# A nanobody against the helical face of a PadR-family protein

An aspartate stood out from a helix otherwise rich in alanine and other nonpolar residues, offering a charged handle on a largely greasy surface. It belonged to the target, a transcription regulator PadR N-terminal domain-containing protein.

Target sequence: MDTEPHLKKFQKELAAGTVSLVLLAVLARSDEPLYGYQIAKRLEQTGDPLLGGRQSALYPVLRNLSAAGLAESHVEPSVAGPPRRYYRITALGRAVLDAWLATWNTTRDTVDSVLKGLPK

Starting nanobody: EVQLVESGGGVVQPGGSLRLSCAASGFTIGNEGIHWVRQAPGKGPEWVSSILRTGGATLYADSVKGRFTISRDNSKNTLYLQMNSLRPEDTALYYCARTSIPIAGLFTLAGAFNYSSQGTLVTVSS

Predicted complex (target, then binder):
């Protein structure tokens, strides 16, 4: 029996449900606006396999956060390459992140409770 | 039963002040993030201000920062919004709202807040 397709599907679904939380938290923890490379680097440092290690996968999520008013962006010229789009969390984004953290804590506790007793 | 009851709205001239109250029952106001949201005639909801669940930090929309102050009195289980230097564009129905647990997509503002009240009307006009 090949389990790889089922695991890959589960990992994709889990990432899709959590990526907005994680990206918004990355922006909130930073004192400075971040561009795509810097955000991807922060994700790698946490050991998080979110987005499958592909930096290009984060841009649709950042665009959606901006459209919802949770993040804002500006473009800066770059001396050695193309212009960079920098992202920063908004005040609304911080209020929403606070709510999402409460939801995450409840979800984590519920899932852990249901999974209790299964073999590791 | 969870209830939020707003009061303190009214008619005021530009430059005037009002203090809105939101009396909470069925939950403890100090244990949750709690918010003011407003809806002007013919427009969608606009976030105004929050007290965060963690740390009690206060946040404001740019359009009201410096003029409005959110606060709470845990002994009365009540949220307040002190509104100073009111402008005609502040005319709206004001709601207080609990932080909701999102069940749907992460990208809708309505999904981030839970409304359970009729609001209080603020009219700023000459």
């Amino acid at each position: 029996m090949d389990t790889e397709p089922h695991l890959k599907k589960f990992q994709k679904e889990l990432a899709a449900g959590t990526v907005s939380l994680v990206l918004l938290a990355v922006l909130a923890r930073s004192d400075e606006p971040l561009y795509g490379y810097q955000i991807a680097k922060r994700l790698e440092q946490t050991g998080d396999p979110l987005l499958g290690g592909r930096q290009s996968a984060l841009y649709p999520v950042l665009r959606n956060l901006s459209a919802a008013g949770l993040a804002e962006s500006h473009v800066e010229p770059s001396v050695a390459g193309p212009p960079r789009r920098y992202y920063r969390i908004t005040a609304l984004g911080r209020a929403v992140l606070d709510a999402w953290l409460a939801t995450w804590n409840t979800t984590r506790d519920t899932v852990d409770s249901v999974l209790k007793g299964l073999p590791k | 039963e969870v209830q939020l009851v707003e009061s303190g709205g009214g008619v005021v001239q530009p430059g005037g002040s009002l203090r809105l109250s939101c009396a909470a029952s069925g939950f403890t106001i100090g244990n949750e993030g709690i918010h003011w949201v407003r809806q002007a005639p013919g427009k969608g909801p606009e976030w105004v201000s929050s007290i965060l669940r963690t740390g009690g930090a206060t946040l404001y929309a740019d359009s009201v920062k410096g003029r409005f102050t959110i606060s709470r009195d845990n002994s009365k289980n009540t949220l307040y919004l002190q509104m100073n230097s009111l402008r005609p564009e502040d005319t709206a129905l004001y709601y207080c709202a609990r932080t909701s647990i999102p069940i749907a997509g992460l990208f809708t503002l309505a999904g981030a807040f839970n409304y359970s009240s009729q609001g209080t009307l603020v009219t700023v006009s000459s």

Binding was never measured, and all structures and effects described here were computational predictions. Numbering is sequential along each chain and follows no antibody scheme.

In the starting model, the aspartate, target Asp98, was held by Arg53 and Thr54 of the nanobody's CDR2 loop. Binder Trp47, Leu109 and Phe113 gathered around target Leu92. Each round mutated the best design so far, the template, and was judged against it.

## Along the Asp98 helix

Round 1 combined Leu52Arg with Leu109Ile and was predicted to be strongly deleterious. Binder Leu52 had rested on target Ala95 and Asp98, and Leu109 on target Leu92, but the variant could not be placed reliably. An arginine near an aspartate looks attractive, though burying its long, charged side chain may have cost more than it returned.

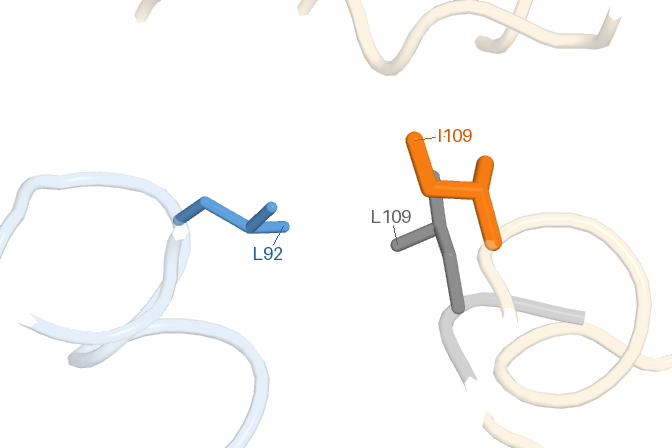
Leu109Ile beside target Leu92, with the variant laid onto the earlier pose, the old side chain gray, the new one orange and the target blue. These views use one predicted model apiece and draw its polar contacts as dashes; only those that persist from model to model count as bonds in the text.

Leu59Trp and Pro102Gln, in round 2, were also predicted to be strongly deleterious. Leu59 had covered target Arg94 and Ala95, while Pro102 in CDR3 met target Thr103. With no trustworthy pose, crowding by the indole could not be distinguished from loss of the proline's rigidity.

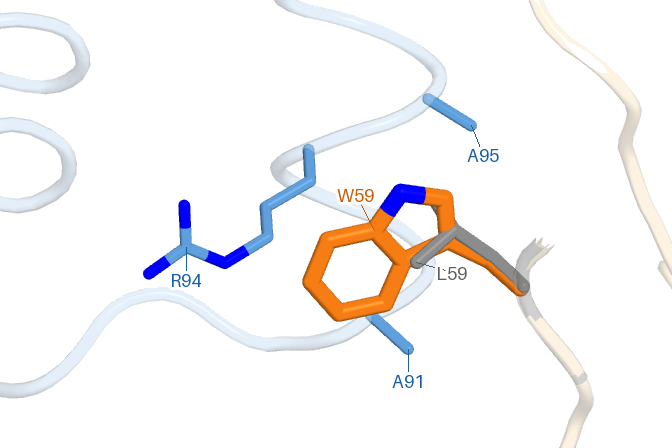
Leu59Trp, overlaid on the earlier pose, with target Ala91, Arg94 and Ala95.

For round 3, Gly33Val with Thr99Ile, the prediction was deleterious. Binder Gly33 had only grazed target Asp98, and Thr99 had leaned on target Ala99. Both mutations added nonpolar bulk, but the docking was too uncertain to show which was at fault.

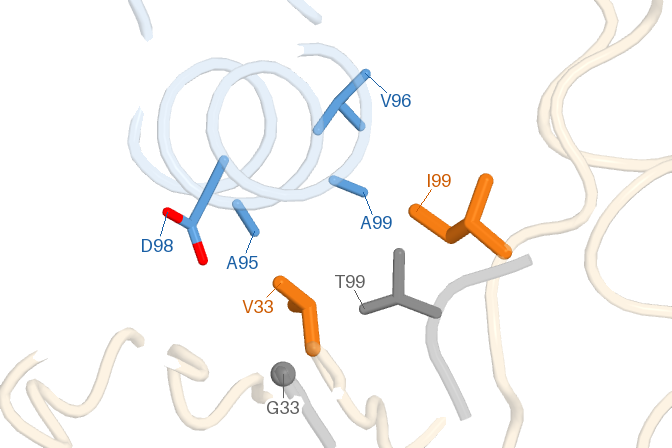
Gly33Val and Thr99Ile with target Ala95, Val96, Asp98 and Ala99.

Round 4 paired Arg53Gln with Leu109Ile and was predicted to be neutral, so the template stayed. Glutamine kept the hydrogen bond from its backbone to target Asp98, but gave up the salt bridge, the bond to that residue's backbone and the contact with target Ala102. Ile109 touched target Ala68 and Leu70 instead of Leu92. Unless the mutations offset each other, the arginine's charge was dispensable and Leu52Arg was the likelier culprit in round 1.

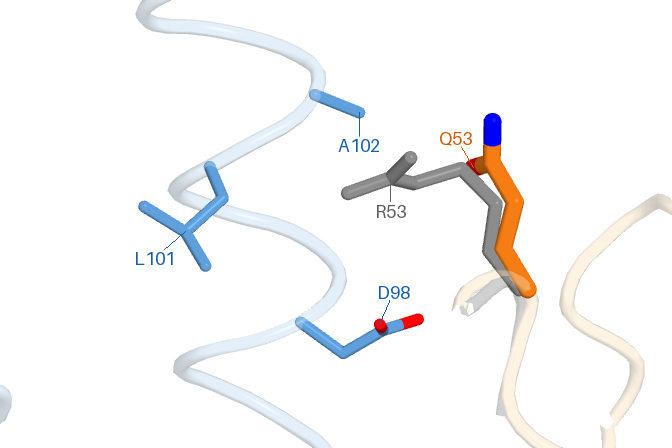
Arg53Gln with target Asp98, Leu101 and Ala102.

A strongly deleterious effect was predicted for Leu52Glu with Leu109Val in round 5. The leucines' contacts, with target Ala95 and Asp98 and with target Leu92 respectively, gave way to an unreliable pose. Glutamate could have repelled Asp98, but variants with either charge at binder position 52 had now fared badly, suggesting a need for nonpolar packing.

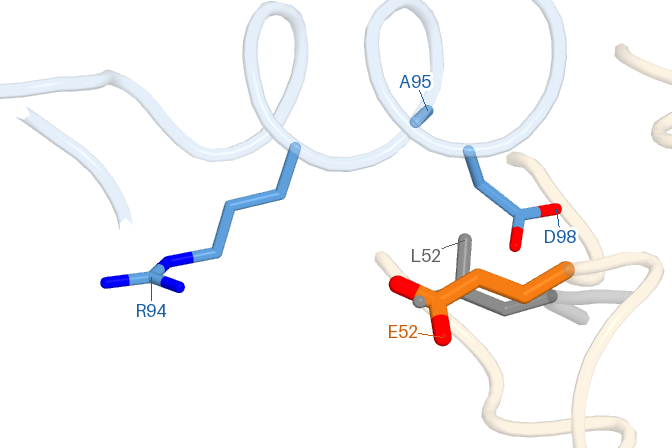
Leu52Glu with target Arg94, Ala95 and Asp98.

## CDR3 and the Asn64 edge

Round 6 introduced Ile101Pro and Phe107Asp, which were predicted to be strongly beneficial and entered the template. Phe107 had merely brushed target Ser20, whereas Asp107 lay against target Asn64. Pro101 skimmed target Thr103, as isoleucine had, and also Trp100.

The pose shifted as well. Binder His35 reached target Ala95, Thr99 reached target Val96, and the Ser100 backbone hydrogen-bonded to target Trp100, while binder Ala112 drew back from Val96. Proline may have stiffened the loop while aspartate suited a polar edge, but this round could not apportion the credit.

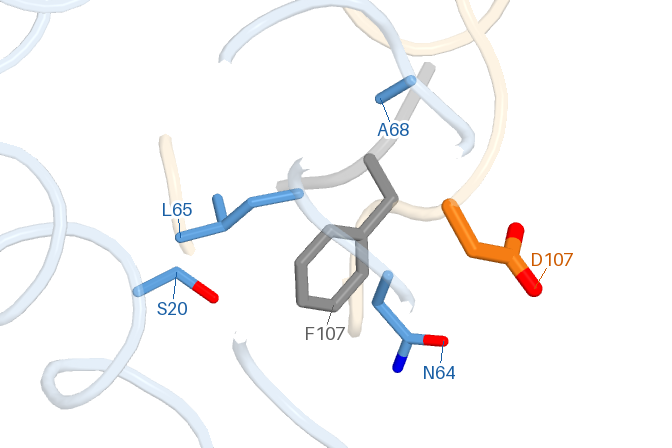
Phe107Asp with target Ser20, Asn64, Leu65 and Ala68.

Asp107Ser with Leu109Ile, in round 7, was predicted to be neutral and was not carried forward. Serine still met target Asn64, and Ile109 exchanged target Leu92 for Ala68. Binder position 107 apparently did not require a negative charge.

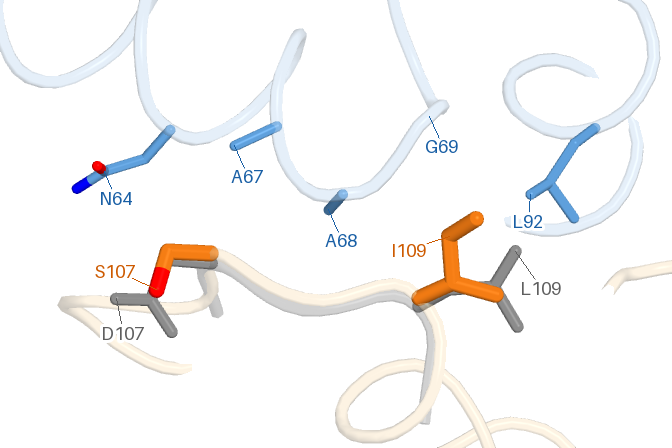
Leu109Ile and Asp107Ser with target Asn64, Ala67, Ala68, Gly69 and Leu92.

## Around Ala95, Asp98 and Trp100

In round 8, His35Val and Thr54Asn were predicted to be strongly deleterious. His35 had sat on target Ala95, and Thr54 had hydrogen-bonded to target Asp98 through both backbone and side chain. Asparagine can donate hydrogen bonds too, though with a different reach, and valine might have fallen short of Ala95. No dependable pose emerged to test either idea.

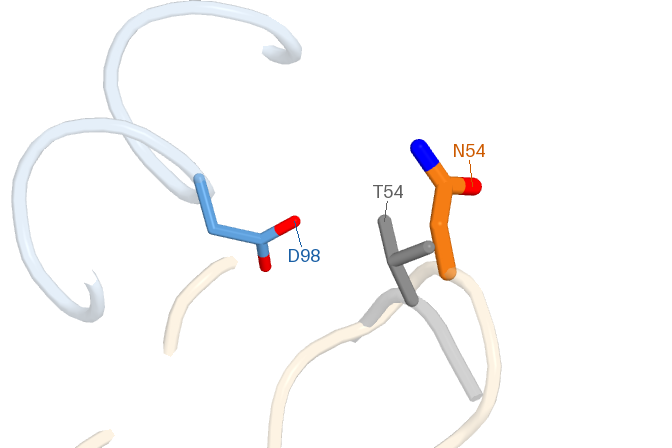
Thr54Asn beside target Asp98.

Round 9, Pro102Leu with Asp107Tyr, likewise came out as strongly deleterious in the prediction. Pro102 had nestled against target Trp100 and Thr103, whereas leucine found no lasting contact. Tyr107 still reached target Asn64, but the binder lost the His35 packing and the Ser100 backbone bond, as though the loop had been unseated.

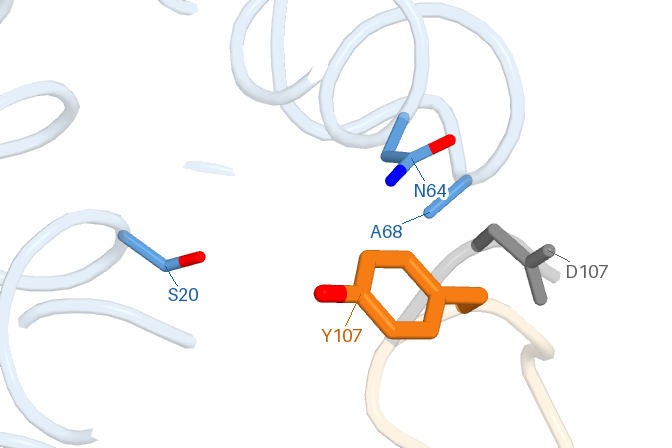
Asp107Tyr with target Ser20, Asn64 and Ala68.

Thr99Trp and Pro102Ile followed in round 10 and were predicted to be strongly deleterious. Trp99 kept target Ala99 but lost Val96, and Ile102 made no stable contact. The same His35 and Ser100 interactions disappeared, along with binder Leu106's hold on target Trp100. The recurring damage suggested that Pro102 shaped the loop, although it was never mutated alone.

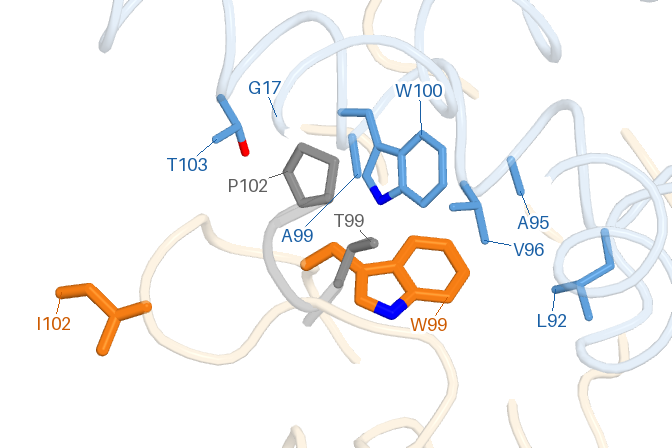
Thr99Trp and Pro102Ile with target residues including Val96, Ala99, Trp100 and Thr103.

The prediction for round 11, Ser50Met with Arg53Leu, was strongly deleterious. Ser50 had scarcely reached target Ala95, Arg53 had engaged target Asp98 and Ala102, and the variant had no convincing placement. Given the earlier tolerance of glutamine, losing the charge seemed an insufficient explanation. Position 53 may have needed polarity, or methionine may have crowded the interface.

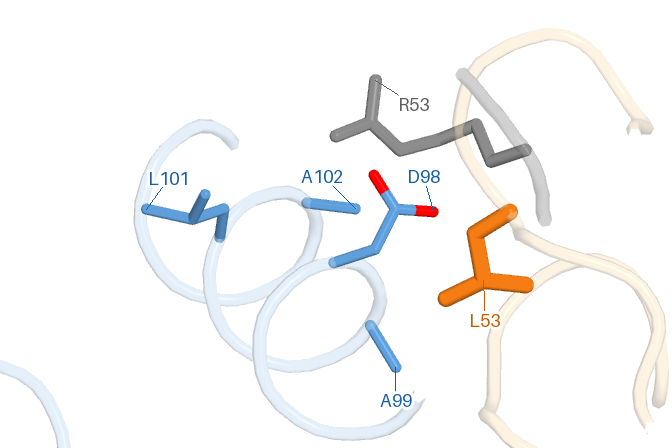
Arg53Leu with target Asp98, Ala99, Leu101 and Ala102.

## The Leu70 and Leu92 patch and its rim

Round 12 brought Ser100Ala and Ala112Leu, a pair predicted to be beneficial and adopted into the template. Ala100 preserved the backbone bond to target Trp100, which needed no hydroxyl. Where Ala112 had hardly touched target Val96, leucine extended to target Leu70 and Leu92. Binder Arg53 gained packing against Asp98, while Phe113 lost its contact with Leu92. Better filling of the hydrophobic patch was a plausible cause, though neither mutation was isolated.

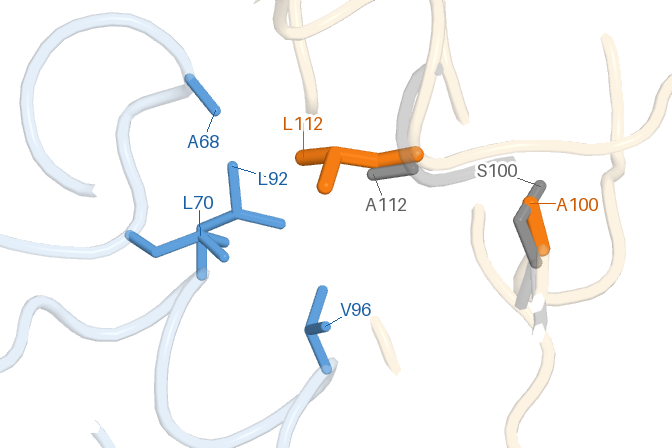
Ala112Leu and Ser100Ala with target Ala68, Leu70, Leu92 and Val96.

On its own in round 13, Asp107Phe was predicted to be deleterious. The ring added target Ser20 and Trp100 to the existing Asn64 contact, yet binder Leu106 came off Trp100, and Leu109 and Leu112 came off target Leu92. Bulk here seemed to displace neighboring side chains, consistent with the results for the serine and tyrosine variants.

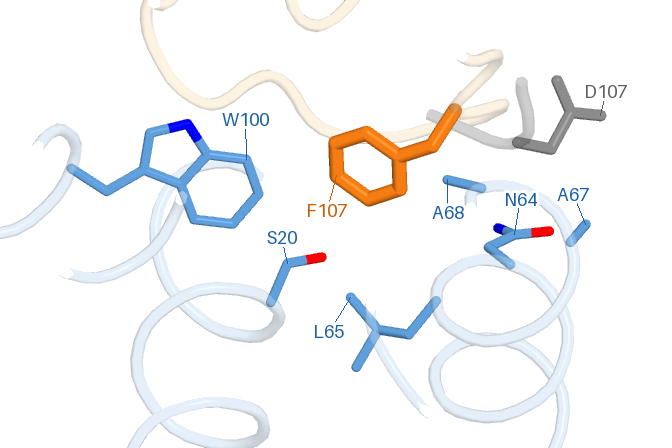
Asp107Phe with target Ser20, Asn64, Leu65, Ala67, Ala68 and Trp100.

## CDR1 and the flanks of CDR3

Gly33Thr, the sole mutation of round 14, was predicted to be beneficial and joined the template. Glycine had made no persistent contact, whereas threonine fitted against target Ala95 and Ala99 and hydrogen-bonded to Asp98. Binder Thr54 recovered its backbone bond to Asp98, and Phe113 returned to target Leu92. The similarly shaped valine of round 3 lacked a hydroxyl, which may have mattered, although it came with another mutation on an earlier template.

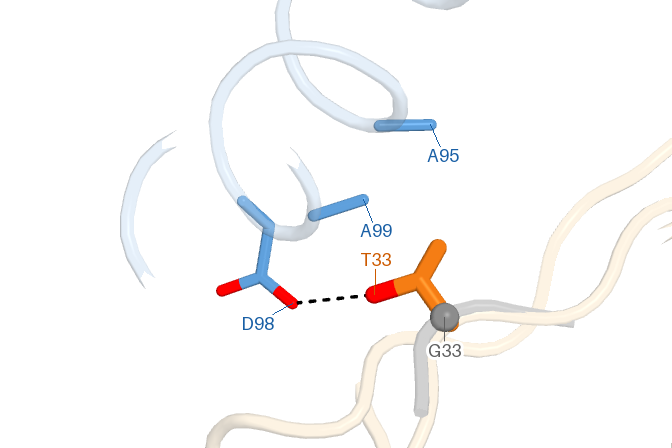
Gly33Thr with target Ala95, Asp98 and Ala99.

Round 15 combined Pro101Met with Thr108Trp and was predicted to be deleterious. Both original residues had made only glancing contacts. Met101 now pressed on target Thr103, and Trp108 spread across target Ser20, Leu65, Ala68, Leu70 and Trp100. However, binder Thr99, Ala104 and Leu106 lost target Val96, Ala16 and Trp100, respectively. The new packing apparently came at the expense of the loop's existing fit.

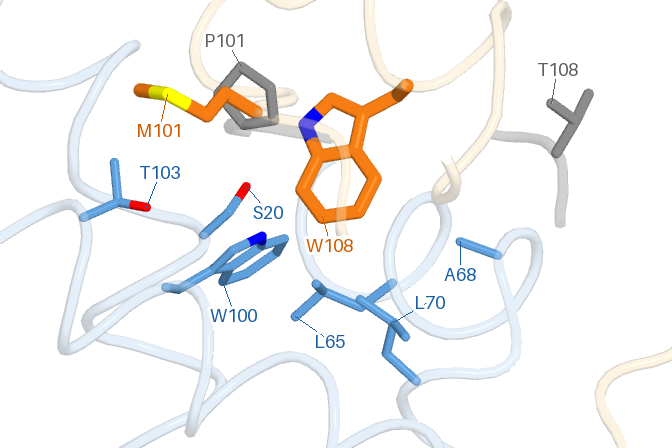
Thr108Trp and Pro101Met, with the old binder laid onto the new pose, beside target Ser20, Leu65, Ala68, Leu70, Trp100 and Thr103.

## The whole interface

The best design was the round 14 template, carrying Gly33Thr, Ser100Ala, Ile101Pro, Phe107Asp and Ala112Leu. It ranked far above the start, and its interface was predicted with confidence.

Final nanobody: EVQLVESGGGVVQPGGSLRLSCAASGFTIGNETIHWVRQAPGKGPEWVSSILRTGGATLYADSVKGRFTISRDNSKNTLYLQMNSLRPEDTALYYCARTAPPIAGLDTLAGLFNYSSQGTLVTVSS

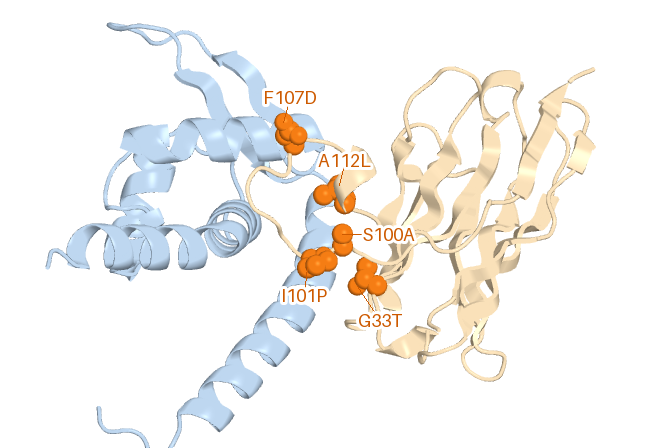
The final complex, with the target pale blue, the binder pale orange and side chains that differ from the start as orange spheres.

The predictions favored a binder that surrounded target Asp98 with hydrogen-bond donors: threonines at 33 and 54, and arginine or a polar substitute at 53. A salt bridge appeared optional and was absent from the final model. Binder His35, Trp47, Leu52, Leu59 and Thr99 covered the helix's largely nonpolar face, while the hydrophobic Leu109, Leu112 and Phe113 enclosed target Leu92. Target Trp100 was best served by a backbone bond from binder position 100 and packing from Pro102 and Leu106, in a loop with proline at 101 and a small polar residue at 107.

The predictions disfavored an aromatic ring at 107 and, on the evidence of paired mutations only, a charge at 52, replacement of Pro102, and extra bulk at 99 or 108. Larger side chains tended to be favored where they filled a gap, and disfavored where they pulled the rest of CDR3 off the target.